Client: The target is a DUF2795 domain-containing protein, or possibly one domain of it.
Target sequence: MTESAIPGESIDLQIADVLSGVTYPLNKDALVDAAREAGASNEVLSMLDGLPEQDYADIESVTKLIGSNFGPGLGI
Starting 71-residue minibinder: GISLAEFRALIRANERFLISNVRRILREFLARGGPRASGRDRRRFRQRIETHIQFFIERVEVNLRRLLAPQ

In silico complex, binder last:
Amino acid sequence: MTESAIPGESIDLQIADVLSGVTYPLNKDALVDAAREAGASNEVLSMLDGLPEQDYADIESVTKLIGSNFGPGLGI
Amino acid sequence: GISLAEFRALIRANERFLISNVRRILREFLARGGPRASGRDRRRFRQRIETHIQFFIERVEVNLRRLLAPQ
């Protein structure tokens, strides 16, 4: 049951680790692909795939849109 | 633990997130040819849908455990 394992602790730490290895700028699809290749959790992948279709200049631009935007409503 | 009201709100929000993403992904898939799209596009469609479904399931399970956690 590989999909039931939650690999990381903090969502922010998972994002930072996964995305530090990519070259910026990149679009959303490339970002999601890189995260998937890096083994990111379904939580990270779903949140990244929910981002607007645009180029992202750096990690901060990604985490700004992910952070508490999904907040208590998603229980993350 | 969380309250029943909090649990209901979390489920509703996770449901809305799932539905909005699935609708967008389906729309994009159909625009690229749907069942007649390339093998890569069809695999990508399936993978994206599955990822969002698994996220929703995980959220339900986590929050259910929090609702039912002993004091």
Where is the site?

Consultant: Two binder helices lie against a helical surface bearing the target's acidic D29, D33 and D49 alongside R36 and S46, with E53 and L74 in nearby loops. All structures and binding changes here are computed, not measured. Each design is compared with the reference, the best so far, and substitutions are always in the binder.

Client: First come A13T in helix 1 and E58Y in helix 2. A13 grazes target G73 and L74, and E58 grazes N42 and E43.

Consultant: The pair is a predicted loss, with no reliable pose. Either larger side chain might crowd the interface edge.

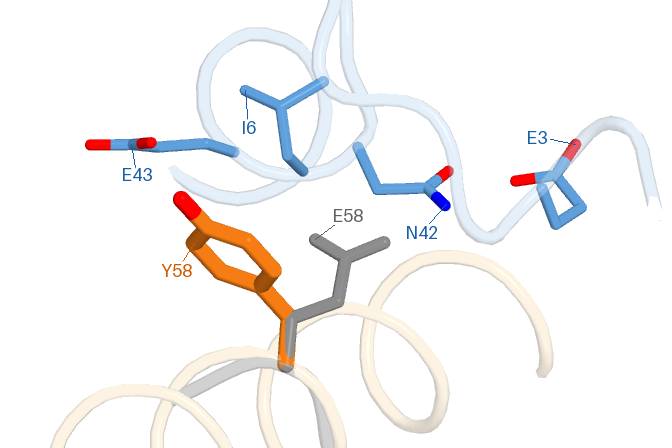
E58Y overlaid on the reference pose near N42 and E43, with the old side chain gray, the new orange and target residues blue. These views use one predicted model apiece and draw its polar contacts as dashes; the discussion ignores those that don't recur across predictions.

Client: What about A13T with H52L? In helix 2, H52 packs against and hydrogen-bonds to target S46 and D49.

Consultant: The calculation strongly disfavors this, and the placement is uncertain. Leucine cannot make those hydrogen bonds, though A13T may contribute.

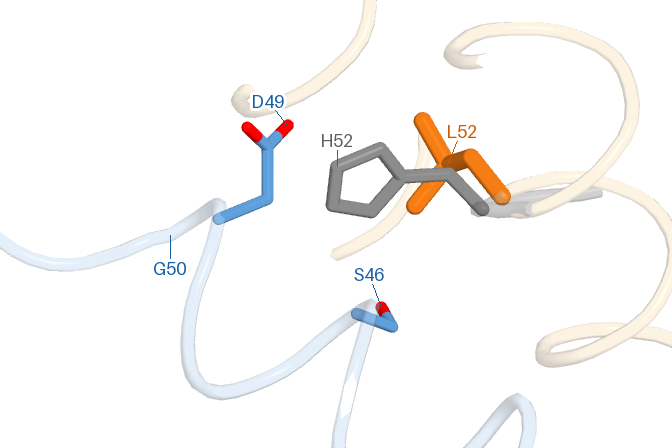
H52L overlaid on the reference pose near S46 and D49.

Client: Next are N14Q and I25N, in helix 1. N14 rests on target L74 and hydrogen-bonds to its backbone; I25 brushes D49.

Consultant: A large predicted gain makes this the reference. Q14 only skims L74, while N25 hydrogen-bonds to D49. The pose shifts: binder R32 and R48 form salt bridges with target D29, and R48 packs against V32. An amide plausibly suits D49 better than a hydrocarbon, but neither substitution is isolated.

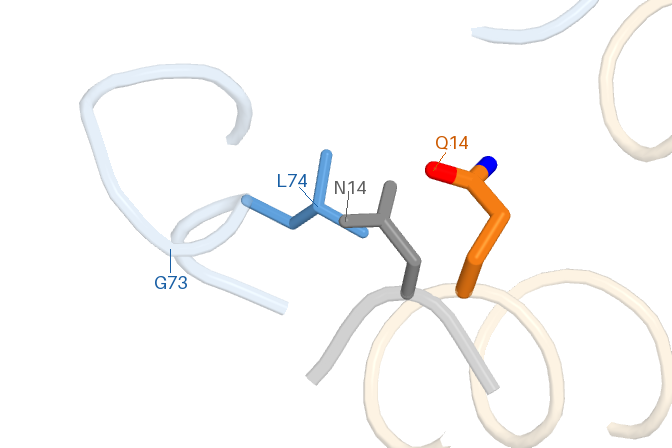
N14Q beside target G73 and L74.

Client: And E58N? E58 now hydrogen-bonds to target N42.

Consultant: Predicted binding is essentially unchanged, so the reference stays. N58 has no lasting target contact, suggesting that bond is dispensable.

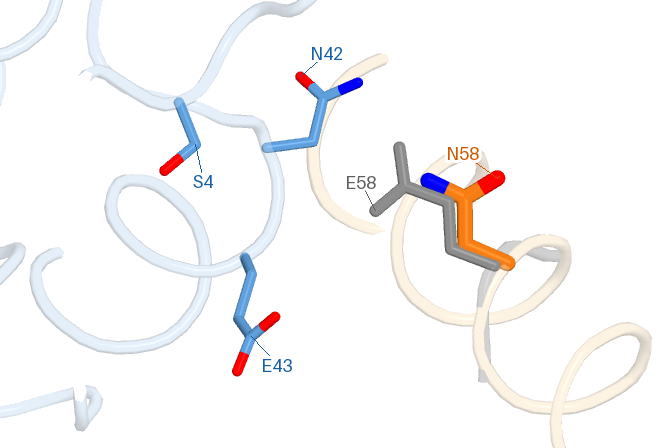
E58N near target N42 and E43.

Client: E28D? In helix 1, E28 sits close to the target's similarly charged E53.

Consultant: The calculation is indifferent. Aspartate is shorter, but still puts negative charge beside E53.

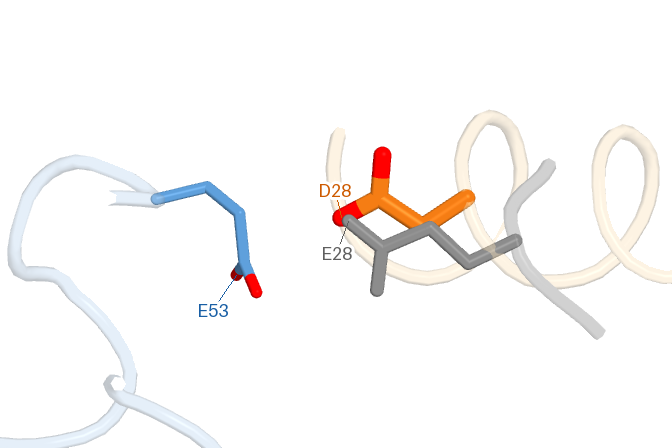
E28D beside target E53.

Client: Suppose H52A joins E58N, replacing the residues bonded to target S46, D49 and N42.

Consultant: That is expected to hurt badly, and no dependable pose emerges. Since E58N alone is neutral, the likely cause is losing histidine's packing and hydrogen bonds.

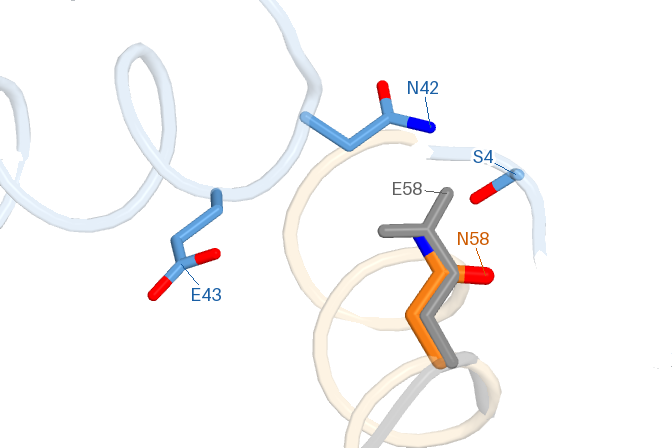
E58N overlaid on the reference pose near N42 and E43.

Client: How about N25I with H52F? Both original residues hydrogen-bond to target D49, and H52 also to S46.

Consultant: The predicted loss is large, with the pose unresolved. Phenylalanine keeps a ring, but neither newcomer can donate a side-chain hydrogen bond, probably leaving D49 short of partners.

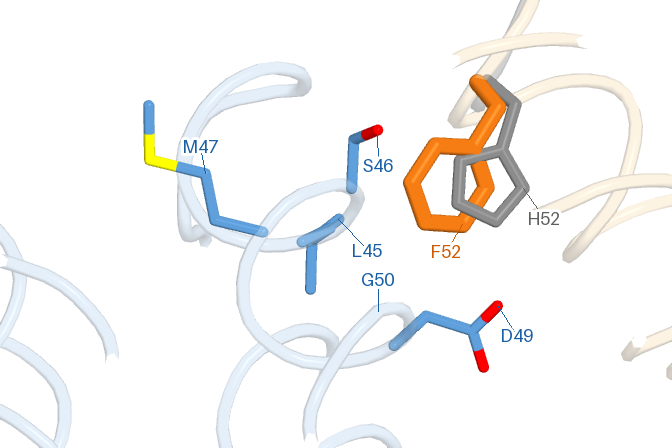
H52F overlaid on the reference pose near S46 and D49.

Client: Then N21Q, in helix 1, where N21 lightly touches target S46 and G50?

Consultant: It makes no appreciable difference to the prediction. Q21 brushes D49 and G50, apparently just as marginal a contact.

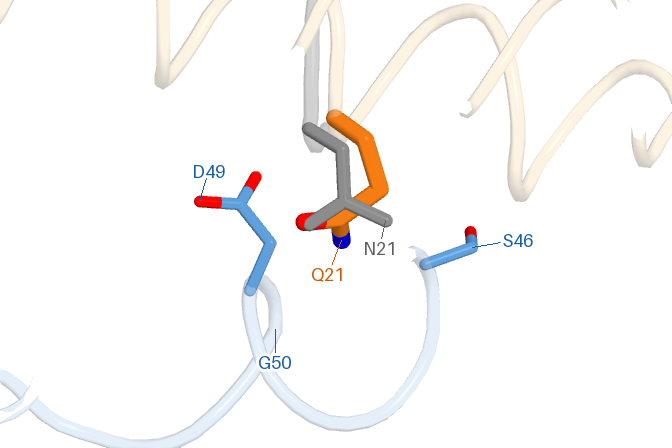
N21Q near target S46, D49 and G50.

Client: What of E28N, at the glutamate facing target E53?

Consultant: The calculation favors it, and it becomes the reference. N28 hydrogen-bonds to E53, and binder R48 gains a bond to the target's D29 backbone. Because the similarly sized aspartate changes little, trading repulsion for a hydrogen bond is the likely benefit.

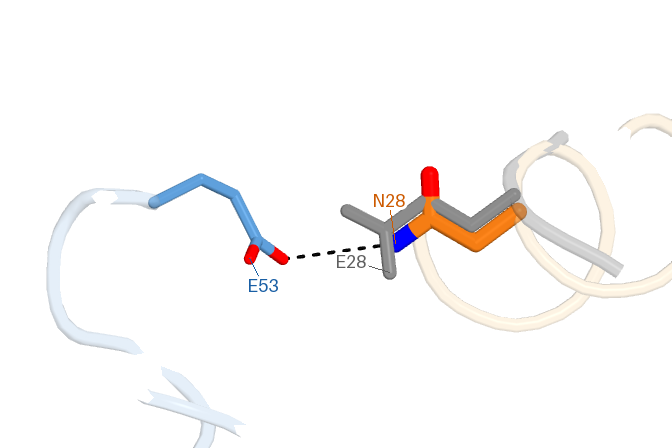
E28N beside target E53.

Client: Now N21D and V62Q. N21 skims target S46 and G50; V62, in helix 2, has no consistent contact.

Consultant: Together they are strongly disfavored by the calculation, without a trustworthy pose. D21 may bring negative charge too near target D49, but V62Q cannot be excluded.

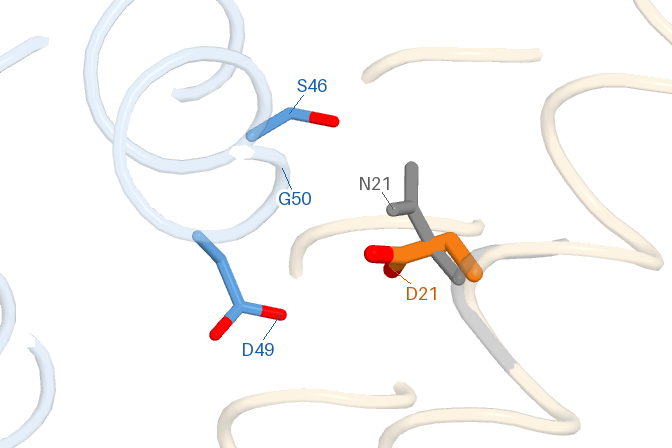
N21D overlaid on the reference pose near S46, D49 and G50.

Client: And R59M? In helix 2, R59 just reaches target P72.

Consultant: Predicted binding holds level. M59 packs against target I76, and binder R66 hydrogen-bonds to the G75 backbone, without evident benefit. The reference keeps arginine.

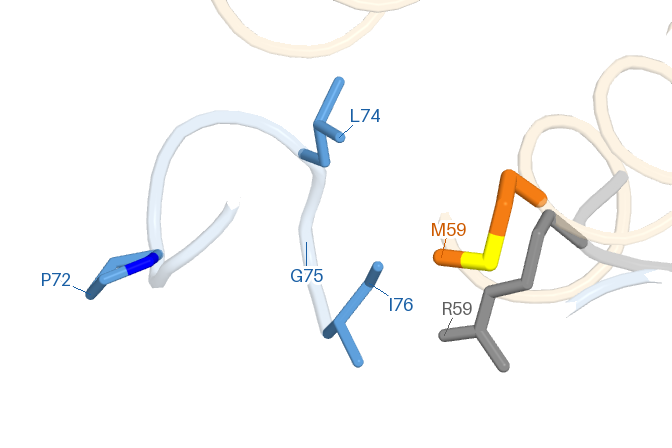
R59M near target P72 and I76.

Client: Consider R48S with R65K, in helix 2. R48 forms salt bridges with target D29, D33 and D49 and packs against V32; R65 has no stable contact.

Consultant: This is expected to hurt. S48 only grazes R36 and D49, and K65 stays unengaged. Binder L10 picks up packing with target G75, which seemingly cannot replace the salt bridges.

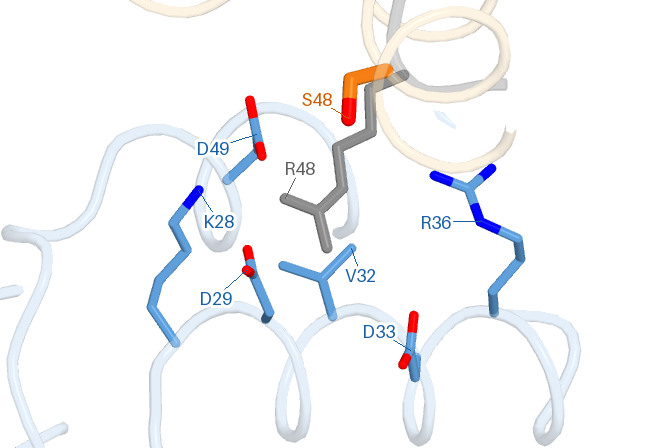
R48S among target D29, V32, D33 and D49.

Client: And R48S alone, at that same arginine among the aspartates?

Consultant: Again a predicted loss, so R65K is not needed to explain the previous one. Serine barely reaches target R36 and D49, presumably lacking the length and charge to span the acidic patch.

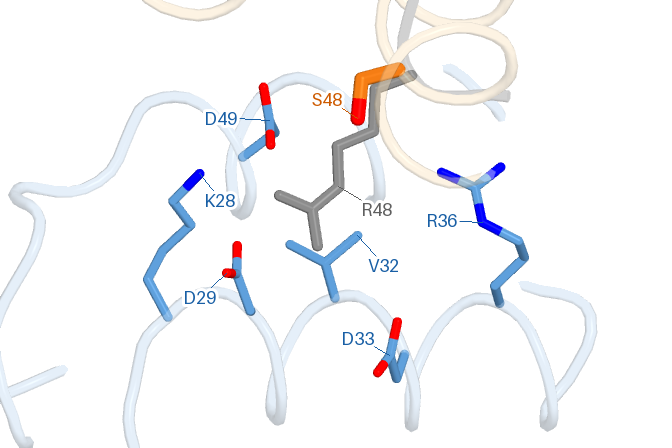
R48S near target D29, D33, R36 and D49.

Client: Next, L10I and R44Y. In helix 1, L10 brushes target L74; in helix 2, R44 forms salt bridges with D29 and D33.

Consultant: The calculation disfavors the combination. I10 packs against G75, but Y44 only skims D33. Helix 1 gains other contacts, while binder R48 and T51 lose hydrogen bonds to target D29 and R36. The missing positive charge is a plausible, though unisolated, cause.

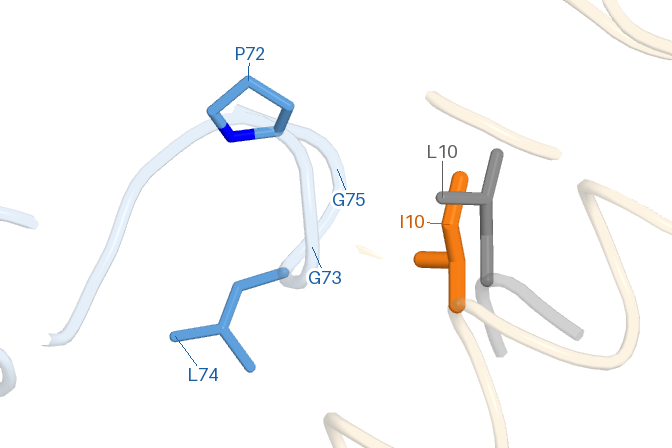
L10I near target L74 and G75.

Client: What about R48L with V62T? R48 spans the target's aspartates and touches V32, while V62 has no steady partner.

Consultant: A large predicted loss follows, and the pose is unreliable. Leucine, like serine, cannot form salt bridges. The steeper drop could reflect hydrocarbon among acids, or V62T.

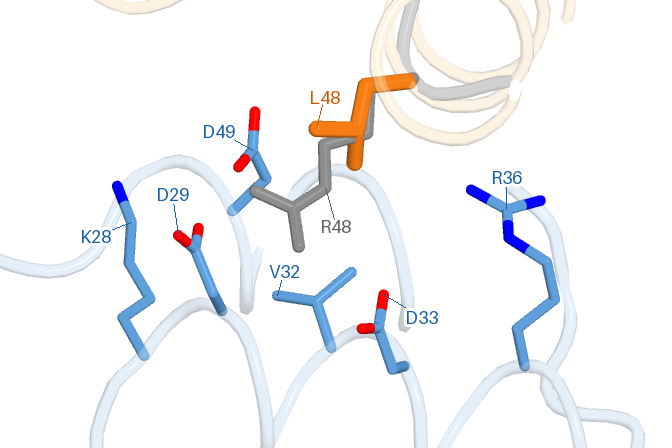
R48L overlaid on the reference pose near D29, V32, D33 and D49.

Client: And R24E with R44F? In helix 1, R24 lies near target K28 and binds D49 by a salt bridge and a backbone hydrogen bond. R44 pairs with D29 and D33.

Consultant: These are expected to hurt severely, leaving no credible pose. E24 might suit K28, but would face D49 and E53, and phenylalanine offers the aspartates no charge. Either could be responsible.

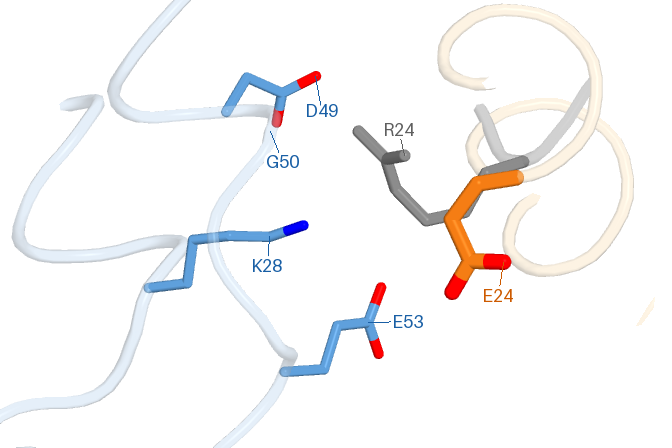
R24E near target K28, D49 and E53.

Client: Then R44K and R59V? R44 packs on target D29 and pairs with D29 and D33; R59 grazes P72.

Consultant: This is a predicted gain and becomes the reference. K44 keeps both salt bridges, while V59 packs against target I6, and binder F55 adds A5 and I6, although binder R32 loses its bridge to D29. Preserved charge plus new nonpolar packing may explain it, but the credit cannot be divided.

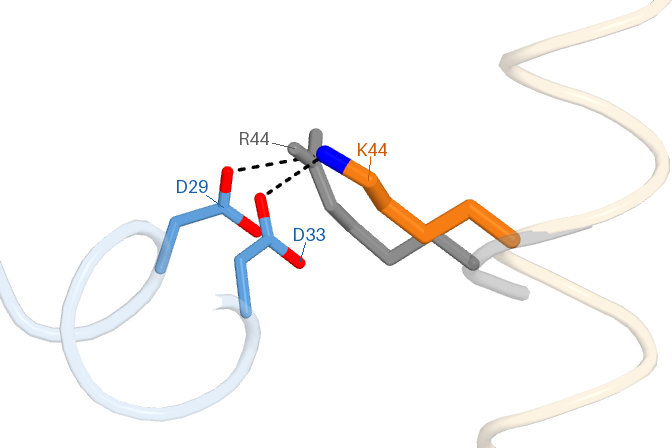
R44K beside target D29 and D33.

Client: Which design is best overall?

Consultant: That last one, carrying N14Q, I25N, E28N, R44K and R59V. It shows a large predicted gain over the start, with a confidently modelled interface.
Final sequence: GISLAEFRALIRAQERFLISNVRRNLRNFLARGGPRASGRDRRKFRQRIETHIQFFIEVVEVNLRRLLAPQ

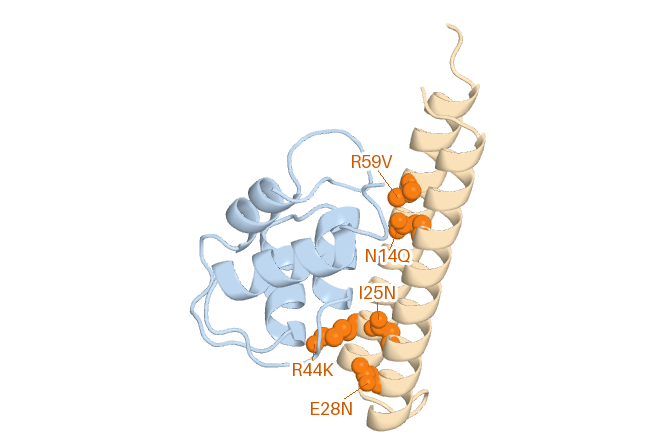
The final complex, with the target pale blue, the binder pale orange and side chains differing from the start as orange spheres.

Client: So what does this target want from a binder?

Consultant: The predictions favor long, positive side chains against its aspartates: arginine at binder position 48, lysine or arginine at 44, and probably arginine at 24. They favor hydrogen-bonding partners too: H52 for target S46 and D49, N25 for D49, and neutral N28 for E53.

Packing completes the modelled interface, with binder F17 on target S46 and F70, T51 on L45 while bonding to R36, and F55 and V59 on I6. Binder positions 21, 58 and 59 each tolerate some change.

The predictions argue against nonpolar residues at 52, uncharged ones at 44 or 48, and acids facing target D49 or E53, though much of that evidence comes from paired substitutions.